# Designing a minibinder for a Chryseobacterium DUF2282 protein

The target is a DUF2282 domain-containing protein from an unclassified Chryseobacterium.

Target sequence: MKKFILPAAVIMIGAGSAFASNATQKKADAVPVGFRYDPSAPVVKCIETPVDCTTQVGELCTWDDGATVHQLYQEVNSTMCGVPLYKIN

Starting binder: SLEEKHKAALREYIAMMMDEIEEVKEILEKEKDDKKLQKAAKEFIEGVKMEEFKEQLEDELKYIEKIGDEDLKKELEDLMDRLEELAALQ

Co-folded model of the target and the binder:
Amino acid sequence: MKKFILPAAVIMIGAGSAFASNATQKKADAVPVGFRYDPSAPVVKCIETPVDCTTQVGELCTWDDGATVHQLYQEVNSTMCGVPLYKIN
Amino acid sequence: SLEEKHKAALREYIAMMMDEIEEVKEILEKEKDDKKLQKAAKEFIEGVKMEEFKEQLEDELKYIEKIGDEDLKKELEDLMDRLEELAALQ
């Protein structure tokens, strides 16, 4: 098995996030990464974004993906988002 | 105001969850042969049972009580009741 630089690095970053998410999500504590909700998705409705957020009440955490500004939420699991998150100061 | 934006975000979240509760109920009743959807519905119910999620909802309830919005408080309490009813279906 070989390490890949560009396309594998992108996949490995995603896999690394999924790996950390799996371990952390199973025990489910405050997670700084914001999730967006996709009601049209049939199964995976709570989707990770690249934006870090906080649970400390403040300005709402959002992600502008270039086309849409998404309200961000905590993750409970892949089918379920938790309550809204806030911007890091 | 920041408080009004918070209330709007929470109302939107409540609406999202109400819709998802109904979708899960339909999956459990009507999509019995779809393994992916059945697994997703059960995963949603497992999420409802997580203590971290219950703590999130309790913290929101405390915030709403602090700002004194009785209508939003009742909306959140109704959501919490419906989630508990769904979780009881197992």
């Amino acid at each position: 098995m070989k390490k890949f630089i560009l396309p594998a690095a992108v996949i490995m970053i995603g896999a690394g996030s999924a790996f950390a998410s799996n371990a952390t999500q199973k025990k489910a504590d405050a997670v700084p990464v914001g999730f967006r909700y996709d009601p049209s998705a049939p199964v995976v409705k709570c989707i990770e974004t690249p934006v870090d957020c906080t649970t400390q009440v403040g300005e709402l955490c959002t992600w502008d993906d270039g086309a849409t500004v998404h309200q961000l939420y905590q993750e409970v699991n892949s089918t379920m988002c938790g309550v809204p998150l806030y911007k890091i100061n | 105001s920041l408080e009004e934006k918070h209330k709007a975000a929470l109302r939107e979240y409540i609406a999202m969850m109400m819709d998802e509760i109904e979708e899960v109920k339909e999956i459990l009743e009507k999509e019995k042969d779809d393994k992916k959807l059945q697994k997703a519905a059960k995963e949603f119910i497992e999420g409802v049972k997580m203590e971290e999620f219950k703590e999130q909802l309790e913290d929101e309830l405390k915030y709403i009580e602090k700002i004194g919005d009785e209508d939003l408080k009742k909306e959140l309490e109704d959501l919490m009741d419906r989630l508990e009813e769904l979780a009881a279906l197992q």

None of these binders has been made or tested, so all structures and binding effects are computed predictions.

## Met17Phe

Imagine a mutant that differs from the parent, the best binder so far, only by Met17Phe. How would its affinity compare?

Prediction: much lower affinity. In the parent, Met17 of helix 1 rests against the target's Met80, whereas the mutant has no reliable binding pose. A rigid aromatic ring may not fit where flexible methionine does. The starting binder remains the parent.

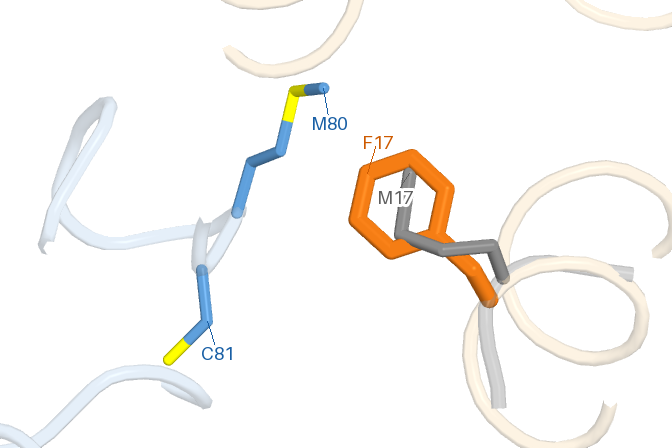
Met17Phe overlaid on the parent's pose near target Met80 and Cys81, with the old side chain gray, the new one orange and target residues blue. In every panel, a dashed line is a polar contact in that particular model; the description keeps to bonds found in a majority of the models.

## Tyr13Phe

What does Tyr13Phe, in helix 1, do to target engagement?

Prediction: probably far weaker engagement. Tyr13 lies against the target's Tyr73, Gly82, Val83 and Pro84 and hydrogen-bonds to the backbone of Cys81. Phenylalanine lacks only the hydroxyl, yet the mutant finds no dependable placement. That group may help position this particular parent, and tyrosine stays.

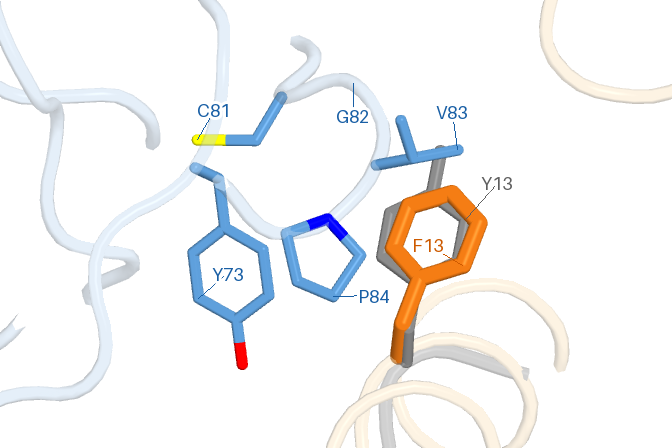
Tyr13Phe overlaid on the parent's pose, with target Tyr73 and Cys81 through Pro84.

## Gln56Leu

For binding, is Gln56Leu an upgrade or a downgrade?

Prediction: a large downgrade. From helix 3, Gln56 touches the target's Gln74 and Val83, hydrogen-bonding to the former and to the backbone of the latter. With leucine, the binder's placement becomes uncertain. Its shorter, branched side chain may fit poorly against these strands while supplying no hydrogen bonds. The change is dropped.

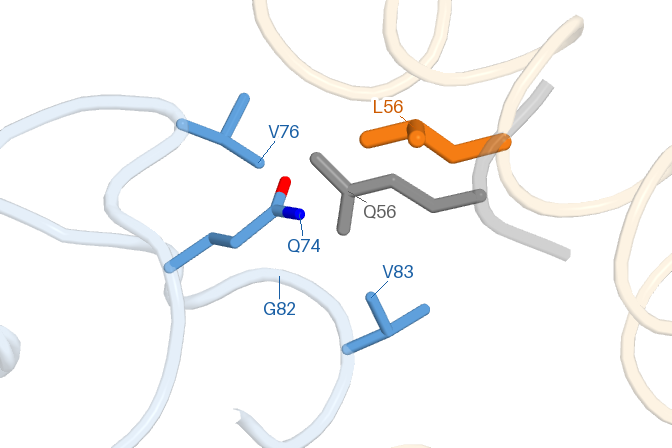
Gln56Leu beside target Gln74, Val76, Gly82 and Val83.

## Tyr13Ile

Suppose the only change is Tyr13Ile. How does affinity compare with the parent's?

Prediction: far lower affinity, again without a trustworthy pose. Isoleucine gives up both the hydroxyl and the flat ring, and probably cannot cover the target surface from Tyr73 to Pro84 as tyrosine does. The parent keeps Tyr13.

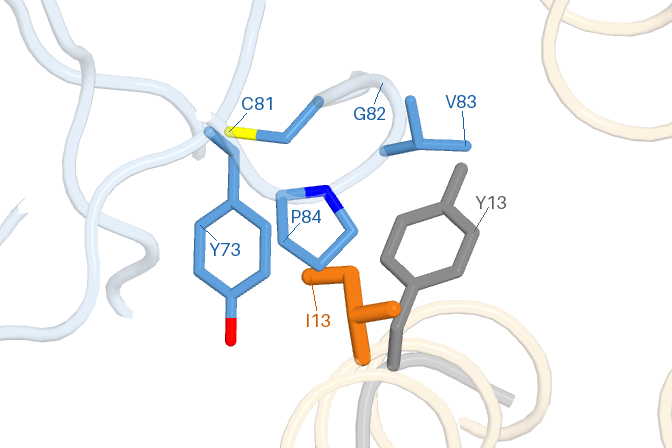
Tyr13Ile overlaid on the parent's pose, with target Tyr73 and Cys81 through Pro84.

## Glu60Leu

What follows for target engagement from Glu60Leu, in helix 3?

Prediction: probably no change. Leucine leans on the target's Val83 just as glutamate does. Elsewhere, binder Leu10 meets target Pro84 and binder Tyr63 meets Val57, while binder Leu2 leaves Gly58 and Glu59 and Tyr13 loses its hydrogen bond. These shifts may cancel out, and leucine is not adopted.

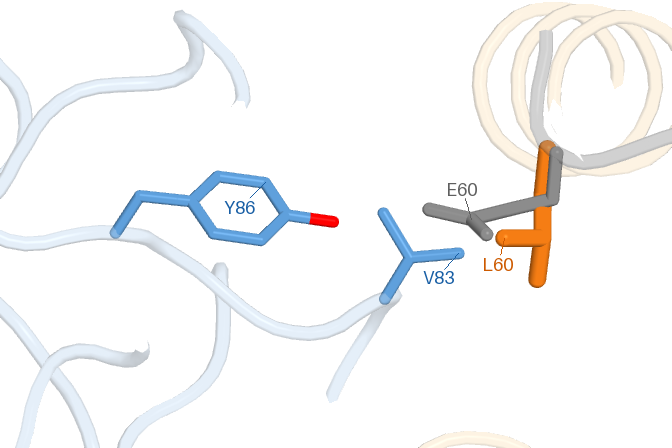
Glu60Leu beside target Val83 and Tyr86.

## Met50Ser

Does Met50Ser, in a binder loop, upgrade or downgrade binding?

Prediction: an upgrade. Both residues only graze the target's Val76, so local contacts do not explain the gain. Farther away, binder His6 switches its hydrogen bond from target Tyr86 to the backbone of Gly58. A small polar residue may suit the loop and subtly reposition the helices. This mutant becomes the parent.

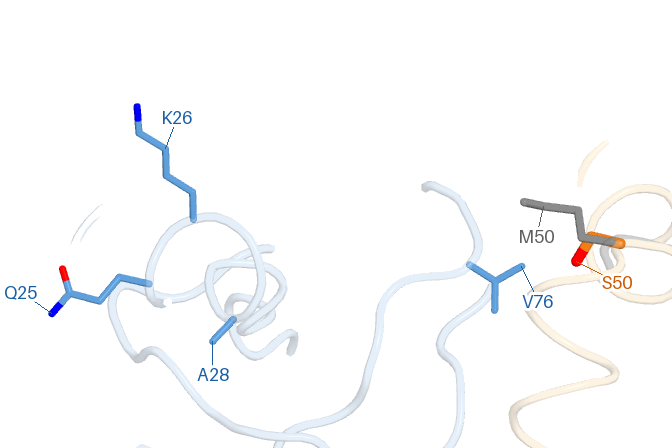
Met50Ser with target Gln25, Lys26, Ala28 and Val76.

## Glu60Lys

Picture the new parent with Glu60Lys added. How would its affinity compare?

Prediction: higher affinity. Lysine preserves the contact with the target's Val83 and adds a hydrogen bond to Tyr86. Binder Leu10 also meets target Pro84, while binder Glu20 loses a hydrogen bond to Tyr37. Since leucine brings no gain at position 60, the benefit plausibly comes from a long chain with a polar tip. Lys60 joins Ser50 in the parent.

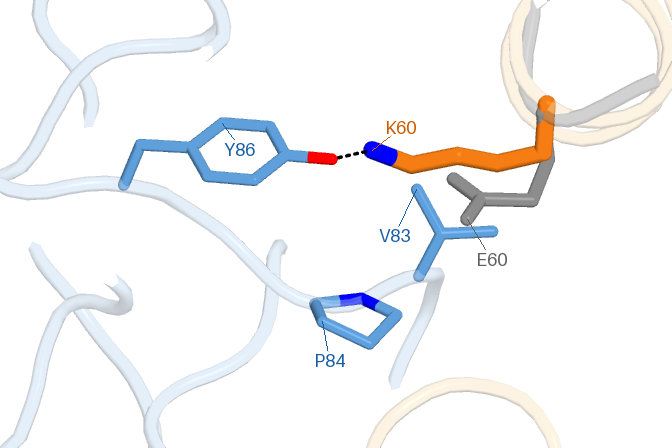
Glu60Lys beside target Val83, Pro84 and Tyr86.

## Lys5Gly

How does target engagement respond to Lys5Gly, early in helix 1?

Prediction: probably no change. Lysine and glycine alike only brush the target's Leu60, so removing the side chain seems to cost the interface little. Binder Glu20 regains its hydrogen bond to target Tyr37, without evident benefit. Lys5 is retained.

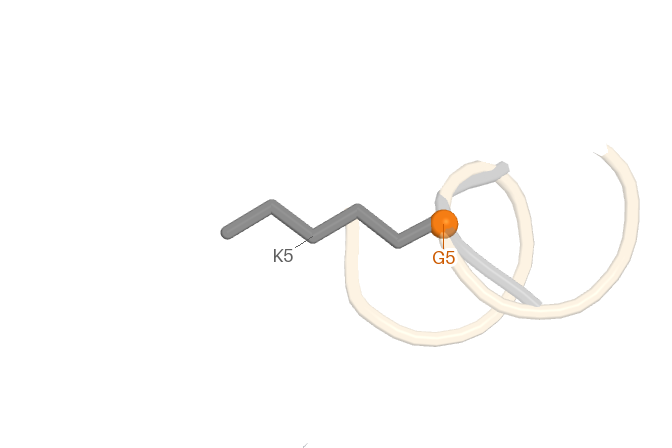
Lys5Gly, with the parent overlaid on the mutant's pose and no target residue near enough to draw.

## Leu10Met

Is the helix 1 mutant Leu10Met a step up or down for binding?

Prediction: neither; a sideways move. Both side chains sit against the target's Pro84, and the other contacts hold. The proline ring appears to accept either hydrophobic partner, so the parent keeps leucine.

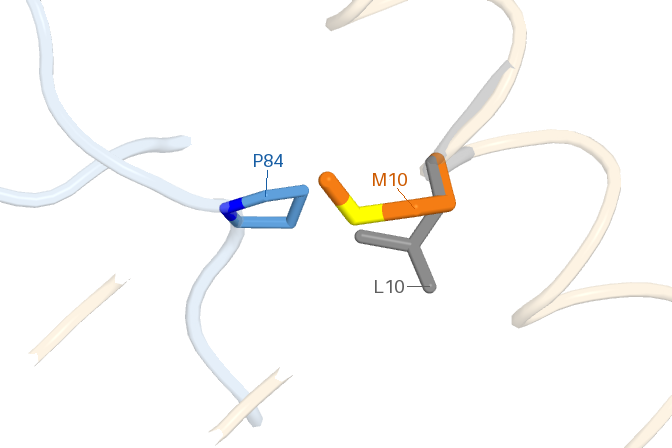
Leu10Met beside target Pro84.

## Glu20Arg

If Glu20Arg alone is introduced into helix 1, what happens to affinity?

Prediction: higher affinity. Glutamate lies against the target's Lys45. Arginine does too, bringing like charges close together, but it also hydrogen-bonds to target Thr79.

Elsewhere, binder Leu10 loses contact with Pro84, Met17 loses contact with Met80, and Phe44 gives up its backbone hydrogen bond to Thr79. The contacts therefore explain the gain only partly. Arginine's reach may outweigh the repulsion, particularly as binder Glu23 still forms a salt bridge with Lys45. Arg20 is carried forward.

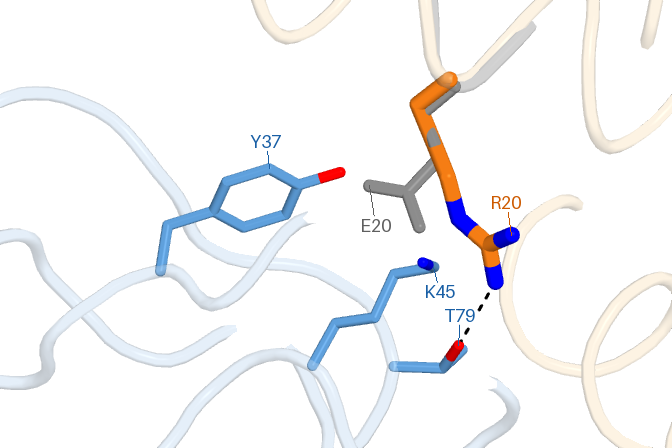
Glu20Arg among target Tyr37, Lys45 and Thr79.

## Gln56Met

What is the consequence of Gln56Met for target engagement?

Prediction: probably no change. Glutamine's hydrogen bonds to the target's Gln74 and Val83 disappear, but methionine still touches both residues and extends to Val76 and Gly82. Binder Phe53 loses its own contact with Gly82.

Broader packing may compensate for the missing bonds. Methionine is unbranched like glutamine, which could explain why it fares better than leucine, although the parents differ too. Gln56 stays.

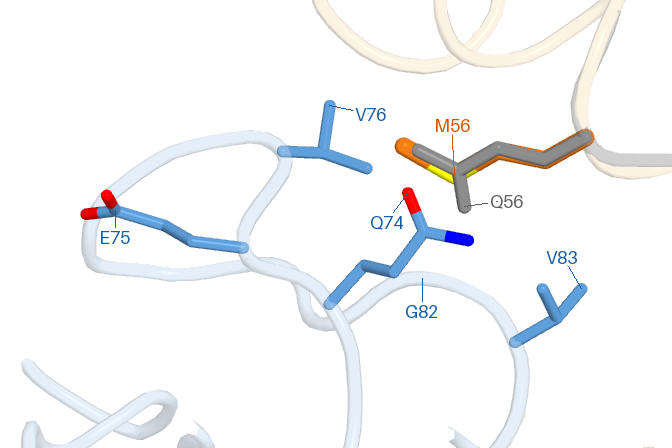
Gln56Met with target Gln74, Glu75, Val76, Gly82 and Val83.

## Leu57Glu

Would Leu57Glu, in helix 3, be an upgrade or a downgrade for binding?

Prediction: a large downgrade. Leucine only skims the target's Val83, and glutamate makes no lasting target contact. The damage appears elsewhere: binder Tyr13 and Gln56 lose their hydrogen bonds to target Cys81 and Gln74, respectively, and Phe53 leaves Gly82.

Leu57 probably supports these residues from within the binder, where a charge would be hard to bury. A residue can thus matter while hardly meeting the target. The change is discarded.

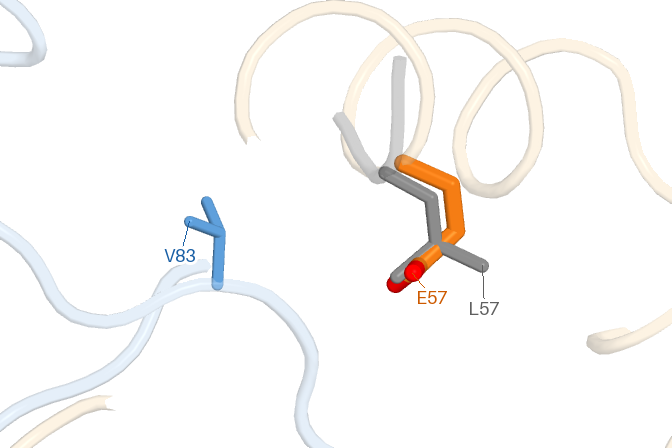
Leu57Glu near target Val83.

## Glu43Asp

Consider a mutant differing only by Glu43Asp, in helix 2. How does its affinity compare?

Prediction: comparable affinity. The shorter aspartate no longer nestles against the target's Asn77 and Thr79, but the hydrogen bond from its backbone to Asn77 survives. That suggests the extra length of glutamate contributes little. The parent is unchanged.

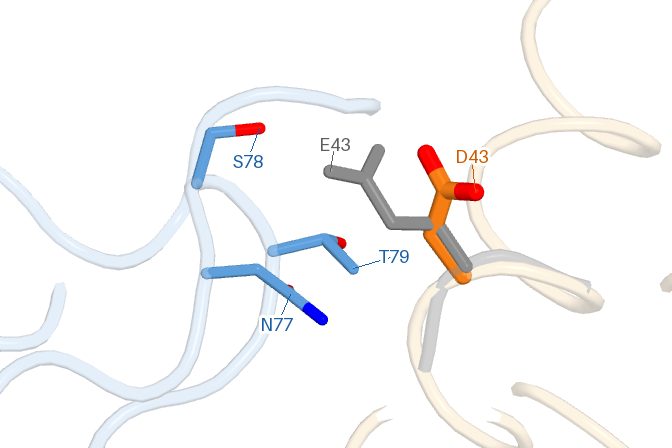
Glu43Asp beside target Asn77, Ser78 and Thr79.

## Phe53Leu

How would Phe53Leu, in helix 3, affect target engagement?

Prediction: probably no change. Phenylalanine covers the target's Val76, Met80 and Gly82, while leucine reaches only Val76 and Met80. Binder Met17 returns to Met80 as Val48 leaves it, and binder Glu43 hydrogen-bonds to target Ser78. The hydrophobic patch seems adequately covered without a ring, but with no gain, Phe53 remains.

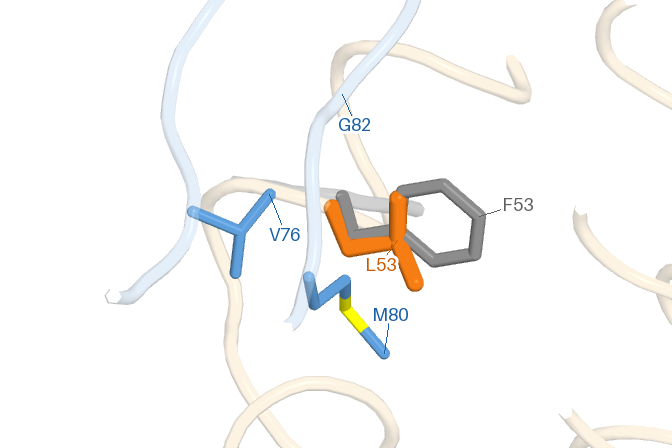
Phe53Leu against target Val76, Met80 and Gly82.

## Tyr13Phe with Arg20, Ser50 and Lys60

On the current parent, is Tyr13Phe an upgrade or a downgrade for binding?

Prediction: neither; a sideways move. The hydrogen bond to the target's Cys81 backbone is gone, but the ring holds its place against Tyr73, Gly82, Val83 and Pro84. Binder Ala9 and Leu10 now touch Pro84, and Met16 touches Cys81.

The same change is predicted to be very costly in the starting binder. The adopted changes may together steady the interface enough to make the hydroxyl dispensable, so a verdict on one parent need not transfer to another. Tyr13 is kept.

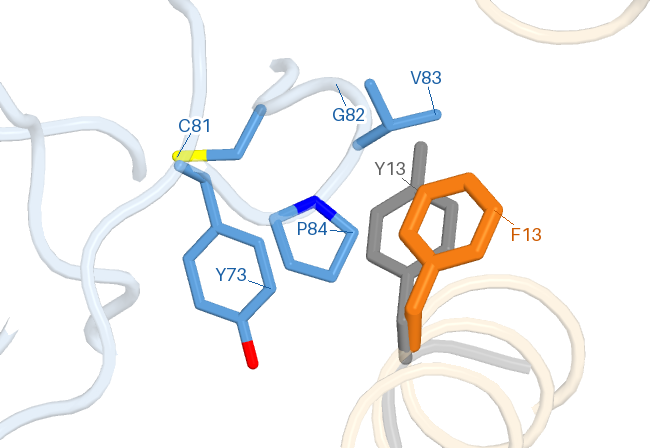
Tyr13Phe with target Tyr73 and Cys81 through Pro84.

## Phe53Val

Imagine the parent carrying Phe53Val. How would its affinity compare?

Prediction: roughly unchanged affinity. Valine is much smaller and loses the target's Gly82, yet it still meets Val76 and Met80. Those hydrophobic contacts appear sufficient here. Valine is not carried forward.

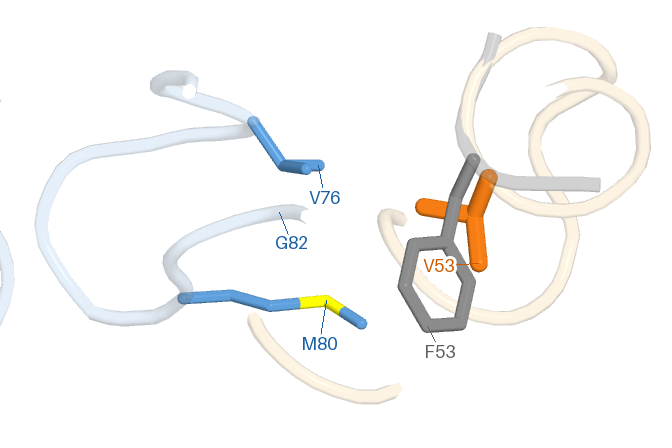
Phe53Val against target Val76, Met80 and Gly82.

## Phe53Ile

What does Phe53Ile mean for target engagement?

Prediction: probably no change. Isoleucine likewise keeps the target's Val76 and Met80 while giving up Gly82. Binder Phe44 gains contact with target Thr79, and Val48 loses Met80. Taken together, the mutants at position 53 suggest that its exact hydrophobic shape matters little. The parent stands.

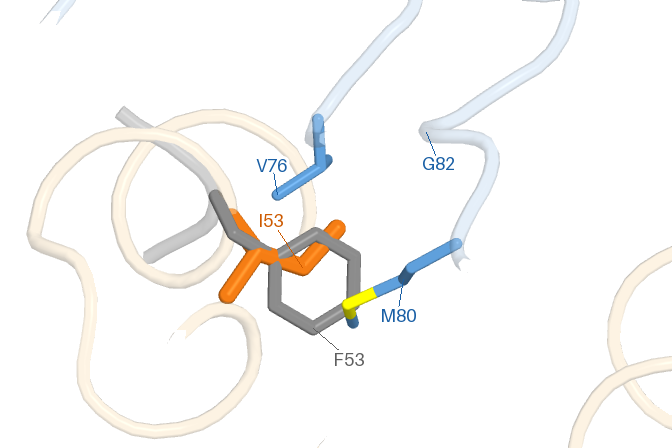
Phe53Ile against target Val76, Met80 and Gly82.

## Glu12Ala

Does binding move up or down with Glu12Ala, in helix 1?

Prediction: neither; a sideways move. Glutamate makes only a glancing contact with the target's Tyr73, and alanine makes no persistent one. With no other contacts shifting, this charge seems to contribute little. Glu12 stays.

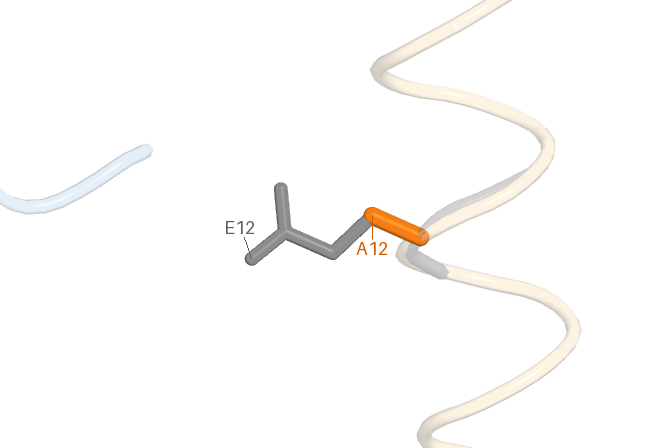
Glu12Ala, with the parent overlaid on the mutant's pose and no target residue near enough to draw.

## Leu2Thr

Suppose Leu2Thr is the only change, at the start of helix 1. How does affinity compare?

Prediction: comparable affinity. Leucine rests on the target's Gly58 and Glu59, whereas the smaller threonine just grazes Gly58. Packing against this loop appears optional, and the change is not adopted.

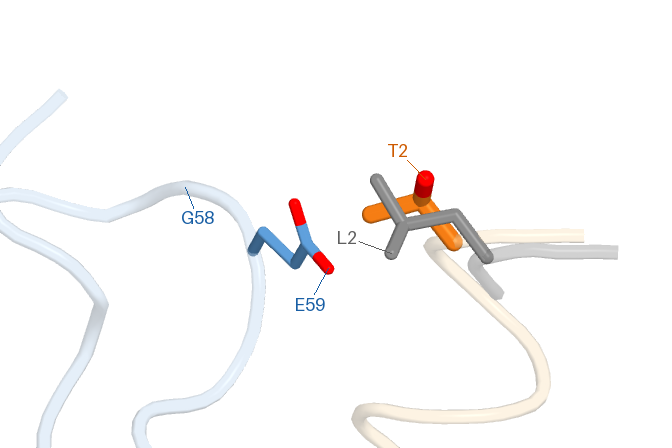
Leu2Thr beside target Gly58 and Glu59.

## What this target wants from a binder

The best design combines Glu20Arg, Met50Ser and Glu60Lys. It is predicted to bind far better than the starting binder, with a confidently modelled interface.

Final binder: SLEEKHKAALREYIAMMMDRIEEVKEILEKEKDDKKLQKAAKEFIEGVKSEEFKEQLEDKLKYIEKIGDEDLKKELEDLMDRLEELAALQ

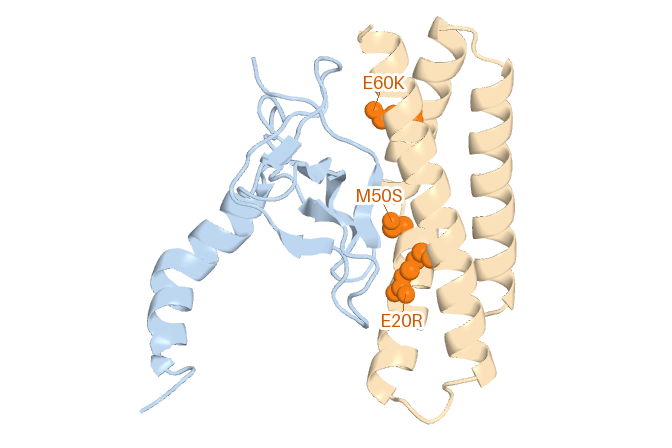
The final complex, with the target pale blue, the binder pale orange and the changed side chains as orange spheres.

The predictions favor covering the target's surface around Tyr73, Val76 and Met80 through Pro84 with mostly hydrophobic side chains. Binder position 13 favors an aromatic ring, with tyrosine the safer choice across parents. Position 53 accepts phenylalanine, leucine, isoleucine or valine. Position 56 suits a long, unbranched residue, either glutamine for hydrogen bonds or methionine for packing. Binder Met16, Phe44 and Val48 add to this cover, though they are never varied.

Around that center, the predictions favor long side chains with polar tips: binder Arg20 reaching target Thr79 and binder Lys60 reaching target Tyr86. Binder Glu23 pairs with target Lys45, and serine is preferred to methionine at binder loop position 50. Binder positions 2, 5, 10, 12 and 43 tolerate the changes tried, without gain.

The predictions argue against glutamate in place of the binder's Leu57 and, at least in the starting binder, against phenylalanine at 17, leucine at 56, and isoleucine or phenylalanine at 13.